# An antibody Fv against a mycobacterial monooxygenase

The target is antibiotic biosynthesis monooxygenase from Mycobacterium montefiorense.

Target sequence: MTVTVILELKFKPEEVGAGRELMGRTLQVTRGFEGNVRTDVLVNEDDEAHWLVYEIWESVEHDEAYRAFRAGEGKVTQLPPLLAAPPVKTRYTTTDI

Starting Fv, with VH and VL each numbered sequentially: VH: EVQLVESGGGLVQPGGSLRLSCATSGYTFNVVRIHWVRQAPGKGLEWVASIYVLDGKTNYNQRFKGRFTISLDKSKRTAYLQMNSLRAEDTAVYYCASSFATIFHYWGQGTLVTVSS VL: DIQMTQSPSSLSASVGDRVTITCRASQSINPRYSNNVHWYQQKPGKAPKVLISYVSSLQSGVPSRFSGSGSGTDFTLTISSLQPEDFATYYCQHSRNGLSTFGQGTKVEIK

Co-folded model of the target and the binder:
């Protein structure tokens, strides 16, 4: 079963440009990772520093393998200094409502 | 301290079989795809096969017409390449490599397979 | 699957020269979803080493004289000022649907 992940990012206002460049490189890797079905960046219309990274993965296990990669070999050490708050990750399942 | 160590190469006659091994250590195992890539003397790199550690999904270069089979023993952190119906043109150094996000990050030193009468 | 064609197959250059190597994909590679074109360096008797990932991202520890660019079907590796340790064979690589393809290689030799 596919799963949806929302990663909320709040950039420091002066770092949005650097964030855009870093996340452009970072998400190329995400889109190439085994089991990534889709990854989109949504920017809040009223706050360009507030982003949602919308991800679809083939399964929970694929999402978890990707997170393990980002915790180890794929760690993005340049991202935390650009953020005003820690990232918030939430996983969802799709319903037929 | 990441290591990939190939073994099992050697001299084999045409029509013979050989099994290569790739023992891995030093990285998070479930996040990689393991590949075999070969290089004939004086020639370029040729991708042979791969297996994703998490789900065991395999992919093959069609040029080998099912003669080669990749497999994995997760408990030993070891991948294998079973090569059957070997031909002279299969003479090459065979590398084991690990990729994540399509990048071939870690490579072994290679093992030589010579197919000759 | 996508074929990668490199040119030139070999070149001779002097220390300090600017070197450009090209790689052409048989189909357009869509940058919006994944721009997974990677460049590797291989020295004689050694395994390849990744230099550049995703067209233009320099790997850690790789000198800044290496750069990559390109989009669609055409991708380049540039060495801005060739050094003695850069004499090697270079490969581009792409993966799609679990299938990986290397270019045929470009040998860079000292003149």

All structures and effects here come from computation, and none from experiment.

## The CDR1 loops and their neighbours

How does isoleucine in place of VH Val31, with lysine in place of VL Ser34, rate for predicted affinity? The valine rests on the target's Ala65, Ala68 and Phe69, while the serine has no steady contact. Positive, the prediction says, and this becomes the reference. The isoleucine packs on Ala65 and Phe69, and the lysine grazes target Arg31. A larger hydrophobic side chain may suit that helical patch, though either mutation could be responsible.

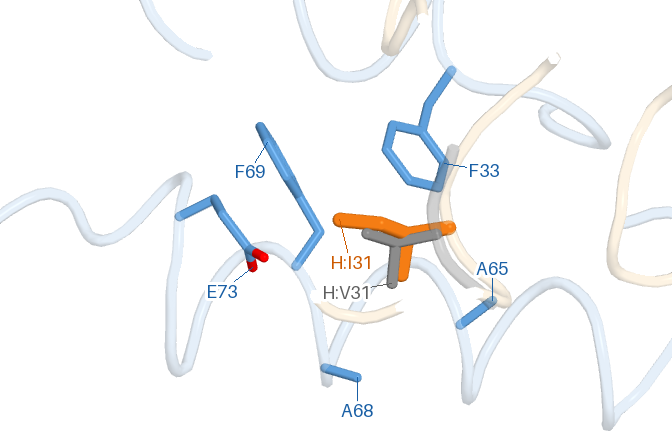
Isoleucine (orange) in place of VH Val31 (gray), near target Ala65, Ala68 and Phe69 (blue). Here and below, any dashes link polar atoms that lie close in one sampled model; the text counts only contacts that most of the models share.

What comes of glutamine for VH Thr28, valine for VH Ala101 and tyrosine for VL Arg32? The threonine's backbone hydrogen-bonds to target Glu73, the alanine meets Val29 and Phe33, and the arginine brushes Arg31 and Asp40. Predicted binding suffers badly. The glutamine bonds to the backbone of Ala68 and Glu73, the tyrosine lies on Arg31, and the valine trades Val29 for Gly32, perhaps because it is too bulky.

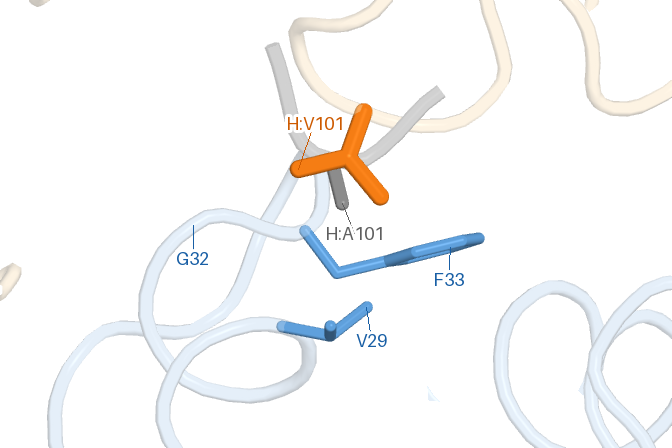
Valine in place of VH Ala101, beside target Val29, Gly32 and Phe33.

## Around the target's Glu34 and Phe69

Does arginine in place of VH Tyr52, with lysine for VL Arg32 and arginine for VL Lys34, improve or spoil predicted binding? The tyrosine lies against target Glu34, and both VL residues skim Arg31. The step is predicted to spoil it severely, leaving no reliable pose. Opposite charge near Glu34 apparently does not guarantee a fit.

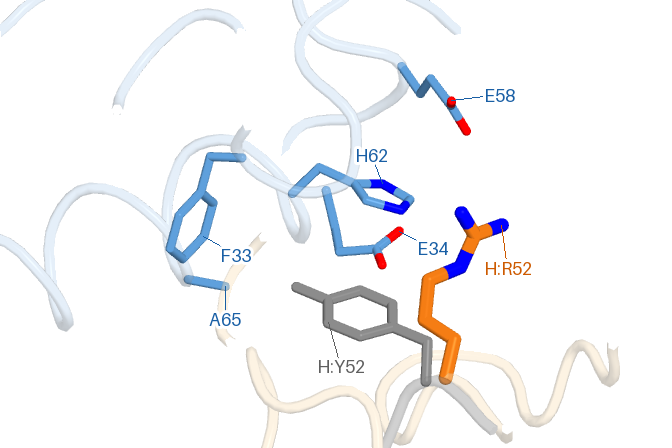
Arginine in place of VH Tyr52, overlaid on the earlier pose near target Glu34 and His62.

What should we expect from tyrosine for VH Leu54, valine for VH Phe100 and serine for VL Tyr54? The originals cover target Glu61 and His62, Phe69 and Glu73, and Gln28 and Val29, respectively. Much weaker binding is expected, with no dependable model of the complex. Losing two aromatic rings probably removes too much packing surface.

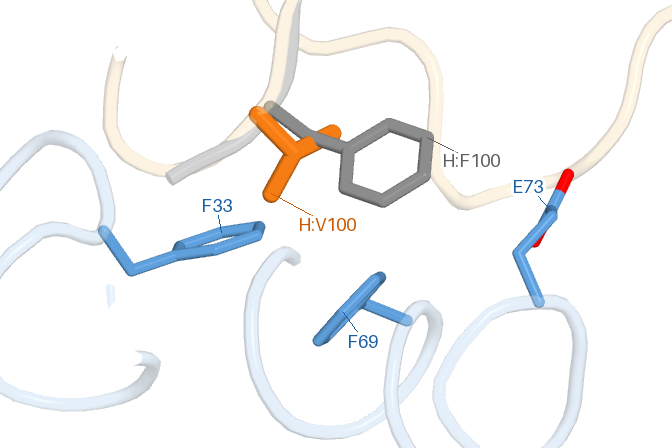
Valine in place of VH Phe100, overlaid on the earlier pose near target Phe69 and Glu73.

Is the Fv predicted to bind more tightly with isoleucine for VH Thr28, glutamate for VH Asn30 and serine for VH Tyr52? These positions meet target Glu73, Ala65 (lightly) and Glu34. No, predicted binding is far weaker, and the pose becomes uncertain. Serine may be too small to cover Glu34, and the new glutamate approaches an already acidic surface.

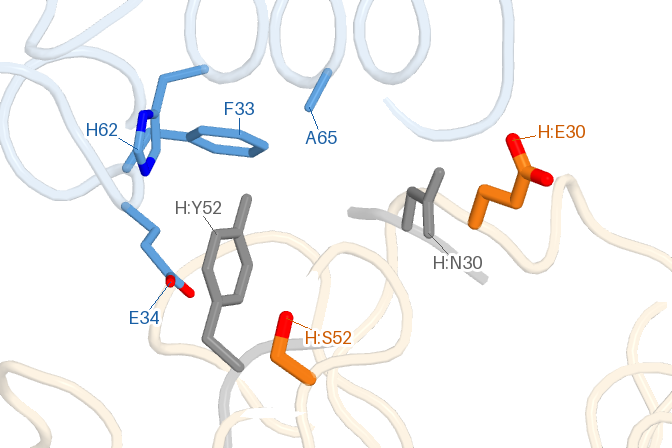
Serine for VH Tyr52 and glutamate for VH Asn30, with target Glu34, His62 and Ala65.

How do histidines in place of VH Ile31 and VH Arg33 rate, alongside phenylalanine for VL Tyr33? The isoleucine sits on target Ala65 and Phe69, the arginine forms a salt bridge with Glu34, and the tyrosine grazes Arg31, Thr39 and Asp40. Strongly negative, by prediction, with no convincing pose. Histidine, shorter than arginine and mostly uncharged, is unlikely to keep the bridge.

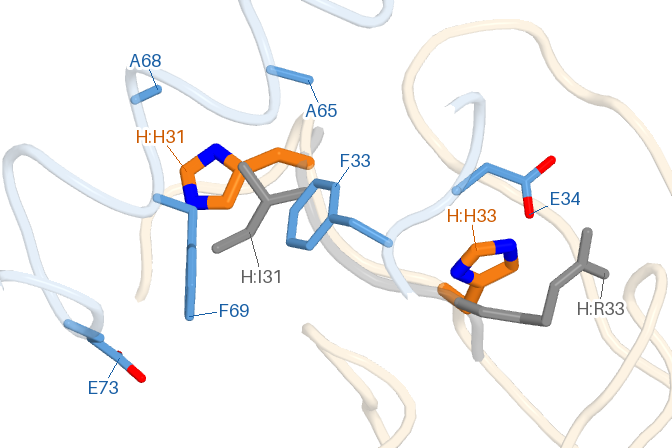
Histidines in place of VH Ile31 and VH Arg33, near target Glu34, Ala65 and Phe69.

## The target's Gln28 side and the CDR2 loops

What is the effect of arginines for VH Tyr27 and VH Thr28, plus lysine for VL Tyr54? Both VH residues meet target Glu73, the tyrosine only faintly, while VL Tyr54 covers Gln28 and Val29. The computed effect is very unfavourable, and the Fv cannot be placed reliably. A flexible lysine is probably a poor substitute for a flat ring against that helix.

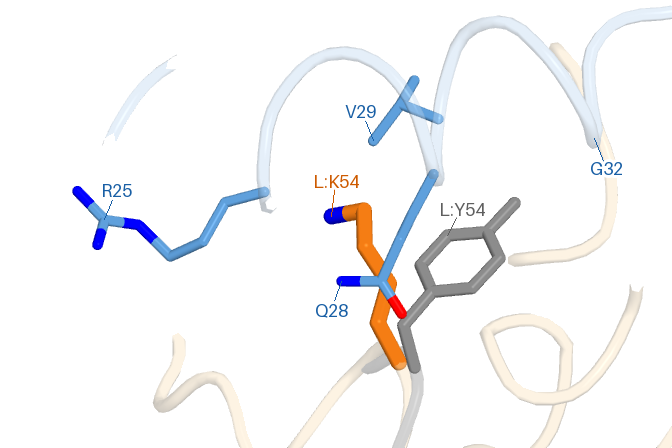
Lysine in place of VL Tyr54, overlaid on the earlier pose near target Arg25, Gln28 and Val29.

Do alanine for VH Ile103, glycine for VL Asn35 and glutamate for VL Gln59 help or hurt? Only the asparagine reaches the target, just brushing Gln28. They are predicted to help, and all three enter the reference. None makes steady contact, but VL Asn36 now hydrogen-bonds to Gln28, and VL Lys34 to the backbone of the target's own Asn36. Glycine may let the loop resettle.

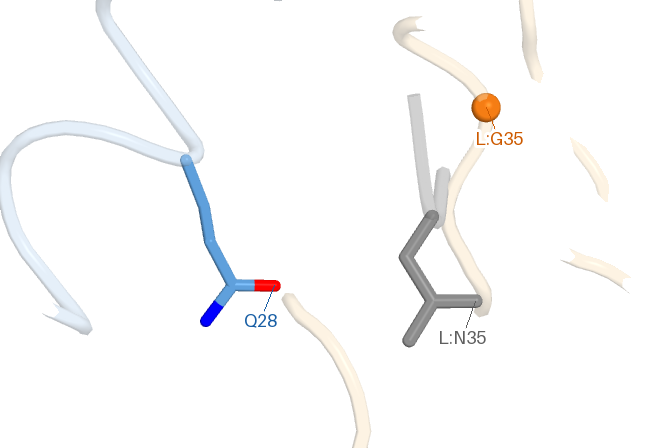
Glycine in place of VL Asn35, beside target Gln28.

What is expected of aspartate for VH Arg33, histidine for VH Phe100 and arginine for VL Tyr54? These replace the bridge to target Glu34 and the rings on Phe69 and Val29. Binding is expected to fall sharply, and no credible pose emerges. Aspartate would repel Glu34, while both packing positions turn more polar.

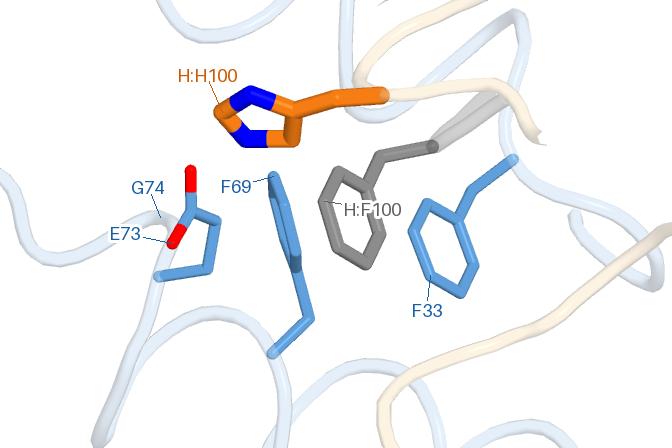
Histidine in place of VH Phe100, overlaid on the earlier pose near target Phe69 and Glu73.

Is modelled binding tighter with phenylalanine in place of VH Tyr52 and asparagine in place of VH Leu54? The tyrosine contacts target Glu34, and the leucine Glu61 and His62. No, it is modelled as weaker. Phenylalanine still packs on Glu34, but asparagine only skims Glu61 and Ala65, and VH Lys57 loses a salt bridge to Glu58. The lost leucine packing is a plausible cause, though the missing hydroxyl could matter too.

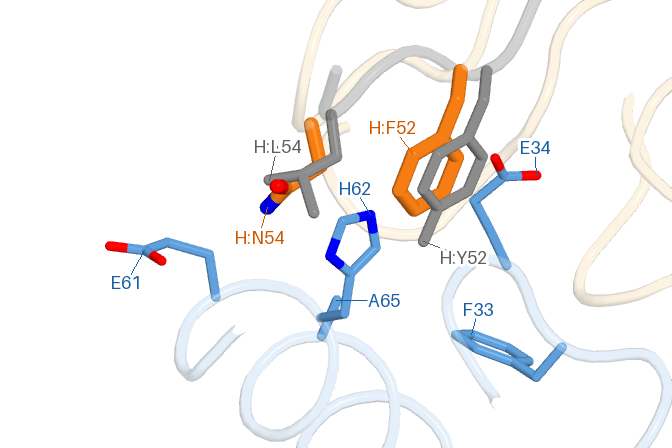
Phenylalanine for VH Tyr52 and asparagine for VH Leu54, with target Glu34, Glu61 and His62.

How do valine for VH Tyr52, isoleucine for VH Tyr106 and isoleucine for VL Pro31 rate? The first tyrosine lies on target Glu34, the second hydrogen-bonds to Glu73, and the proline grazes Gln28 and Arg31. Negative, in the prediction. Valine still reaches Glu34, but VH Ile106 makes no steady contact and VL Asn36 lets go of Gln28. New contacts from VL Tyr33 to Arg31 and Thr39 seem not to compensate.

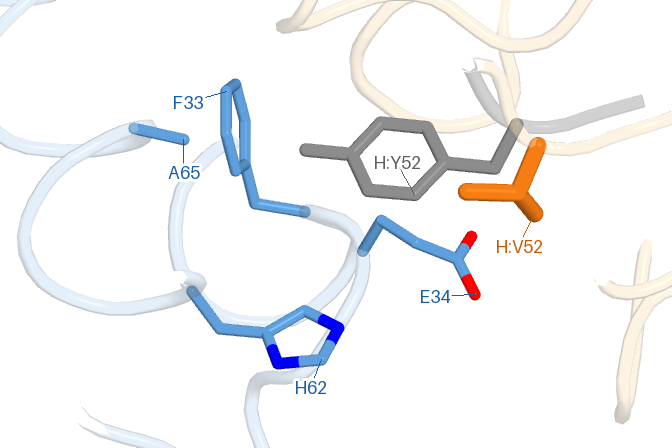
Valine in place of VH Tyr52, near target Phe33, Glu34 and His62.

What happens with serines for VH Asp55 and VL Lys34, plus asparagine for VL Ser57? The aspartate bonds to target His62 but sits near the like-charged Glu34 and Glu58. The lysine bonds to the backbone of Arg31 and Asn36, and the serine brushes Arg25. Predicted binding is essentially unaltered, so the reference stays. Neither new serine holds a contact, while the asparagine packs on Arg25. Relieved repulsion and new packing may offset the lost bonds.

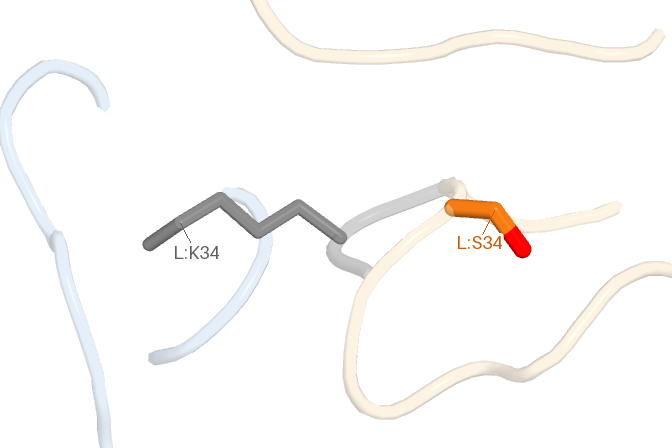
Serine in place of VL Lys34, with the old binder overlaid on the new pose and no target residue close enough to draw.

## The VH CDR3 loop and its surroundings

Do lysine for VH Phe100, alanine for VL Asn36 and isoleucine for VL Tyr54 improve or spoil computed binding? The phenylalanine rests on target Phe69 and Glu73, the asparagine bonds to Gln28, and the tyrosine covers Gln28 and Val29. They are predicted to spoil it badly, with no trustworthy pose. Here too, the loss of both rings is a likely cause.

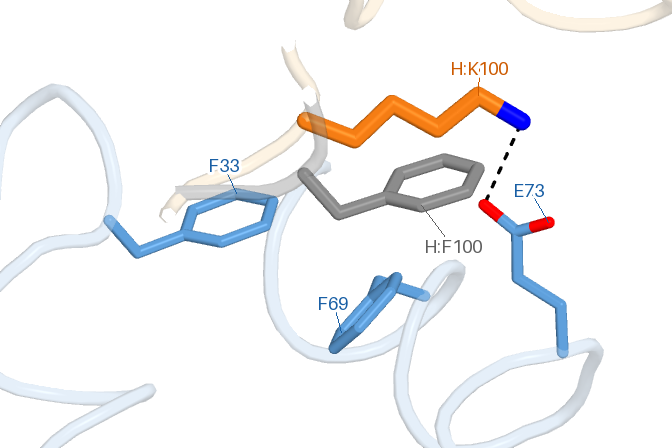
Lysine in place of VH Phe100, near target Phe33, Phe69 and Glu73.

What should follow from histidine for VH Tyr52, serine for VH Asp55 and glycine for VH Ala101? The originals contact target Glu34, His62, and the patch of Val29, Gly32 and Phe33, respectively. A large drop in binding is expected, and the pose is unresolved. The serine appeared in a neutral step, so suspicion falls on the histidine and on glycine's missing methyl group.

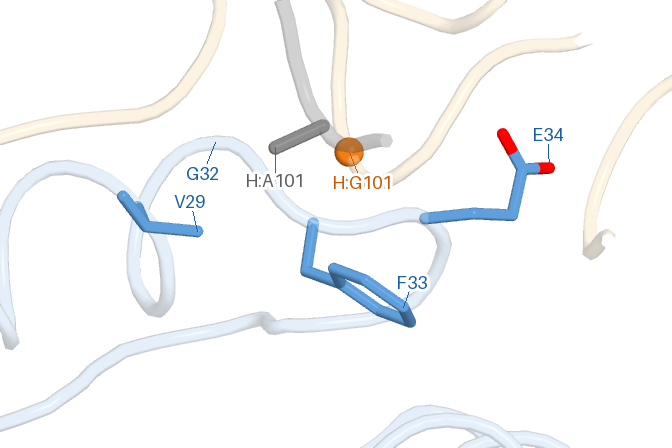
Glycine in place of VH Ala101, beside target Val29, Gly32 and Phe33.

Is the Fv expected to bind more tightly with arginine for VH Ile31 and prolines for VH Tyr52 and VL Tyr54? These positions pack on target Ala65 and Phe69, on Glu34, and on Gln28 and Val29. No, computed binding is much weaker, with no settled pose. Arginine brings charge to a hydrophobic patch, and prolines may distort both CDR2 loops.

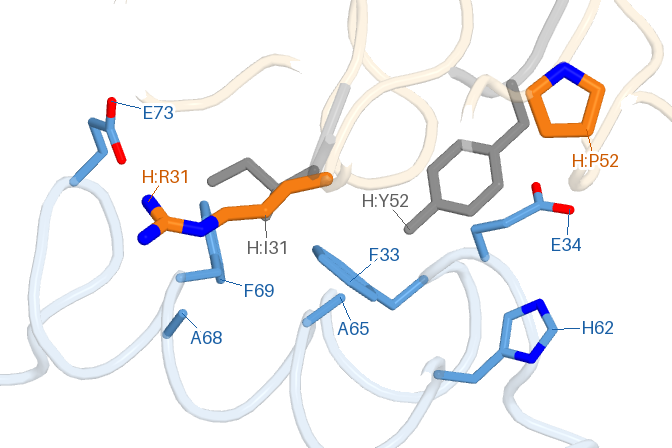
Arginine for VH Ile31 and proline for VH Tyr52, with target Glu34, Ala65 and Phe69.

How do threonine in place of VH Val32 and alanine in place of VL Val55 rate? Neither valine touches the target steadily. Positive, the prediction says, and the reference takes both. The replacements make no steady contact either, so the effect is presumably indirect. VH Thr28 gains hydrogen bonds to target Glu73 and VL Lys34 gains one to Val37's backbone, while VL Asn36 releases Gln28.

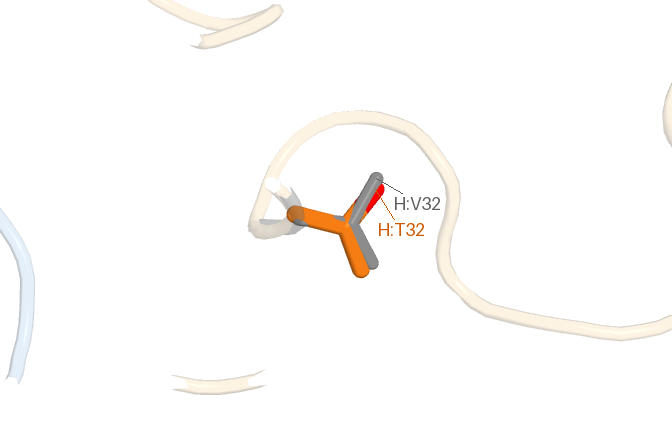
Threonine in place of VH Val32, with no target residue close enough to draw.

What is the effect of serine for VH Ala101, aspartate for VH His105 and serine for VL Lys34? The alanine packs on target Val29, Gly32 and Phe33, the histidine has no steady partner, and the lysine bonds to Arg31, Asn36 and Val37. Predicted binding improves, and the mutations are kept. VH Ser101 packs on Val29 and hydrogen-bonds to its backbone, while the other two hold no contact. Serine plausibly adds a bond with little bulk, though its share is not isolated.

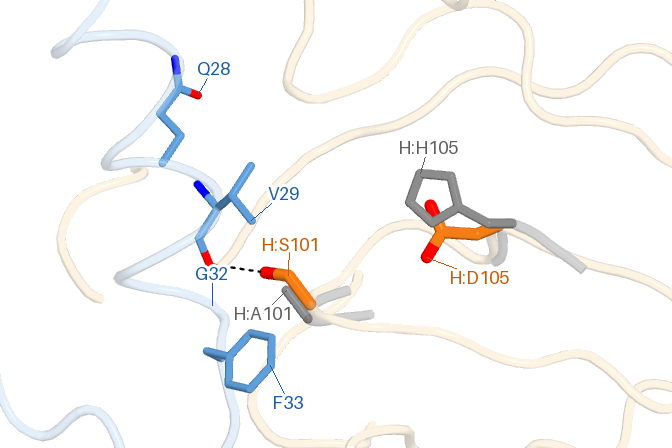
Serine for VH Ala101 and aspartate for VH His105, with target Gln28, Val29 and Phe33.

## The resulting interface

This last reference is the best design, with a confidently modelled interface and far better predicted binding than the start. It carries VH Ile31, Thr32, Ser101, Ala103 and Asp105, and VL Gly35, Ala55 and Glu59.

Final sequence: VH: EVQLVESGGGLVQPGGSLRLSCATSGYTFNITRIHWVRQAPGKGLEWVASIYVLDGKTNYNQRFKGRFTISLDKSKRTAYLQMNSLRAEDTAVYYCASSFSTAFDYWGQGTLVTVSS VL: DIQMTQSPSSLSASVGDRVTITCRASQSINPRYSGNVHWYQQKPGKAPKVLISYASSLESGVPSRFSGSGSGTDFTLTISSLQPEDFATYYCQHSRNGLSTFGQGTKVEIK

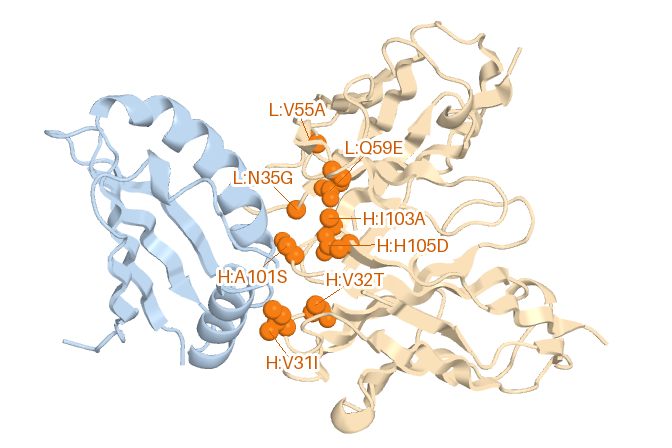
The final complex, with the target pale blue, the binder pale orange and side chains that differ from the start as orange spheres.

The predictions favor aromatic rings at VH 100 against target Phe69, VH 52 against Glu34, and VL 54 against Gln28 and Val29. They favor aliphatic side chains at VH 31 on Ala65 and Phe69 and at VH 54 on Glu61. VH Arg33 and VH Lys57 pair with Glu34, VL Arg32 pairs with Asp40, and VH Thr28 bonds to Glu73. VH 101 suits a small side chain, such as a serine that can reach Val29's backbone.

Because mutations came in groups, these preferences are inferences. The predictions argue against stripping the rings, putting charges or prolines at packing positions, and giving up VH Arg33. Predicted gains come instead with modest mutations, many just outside the contact surface.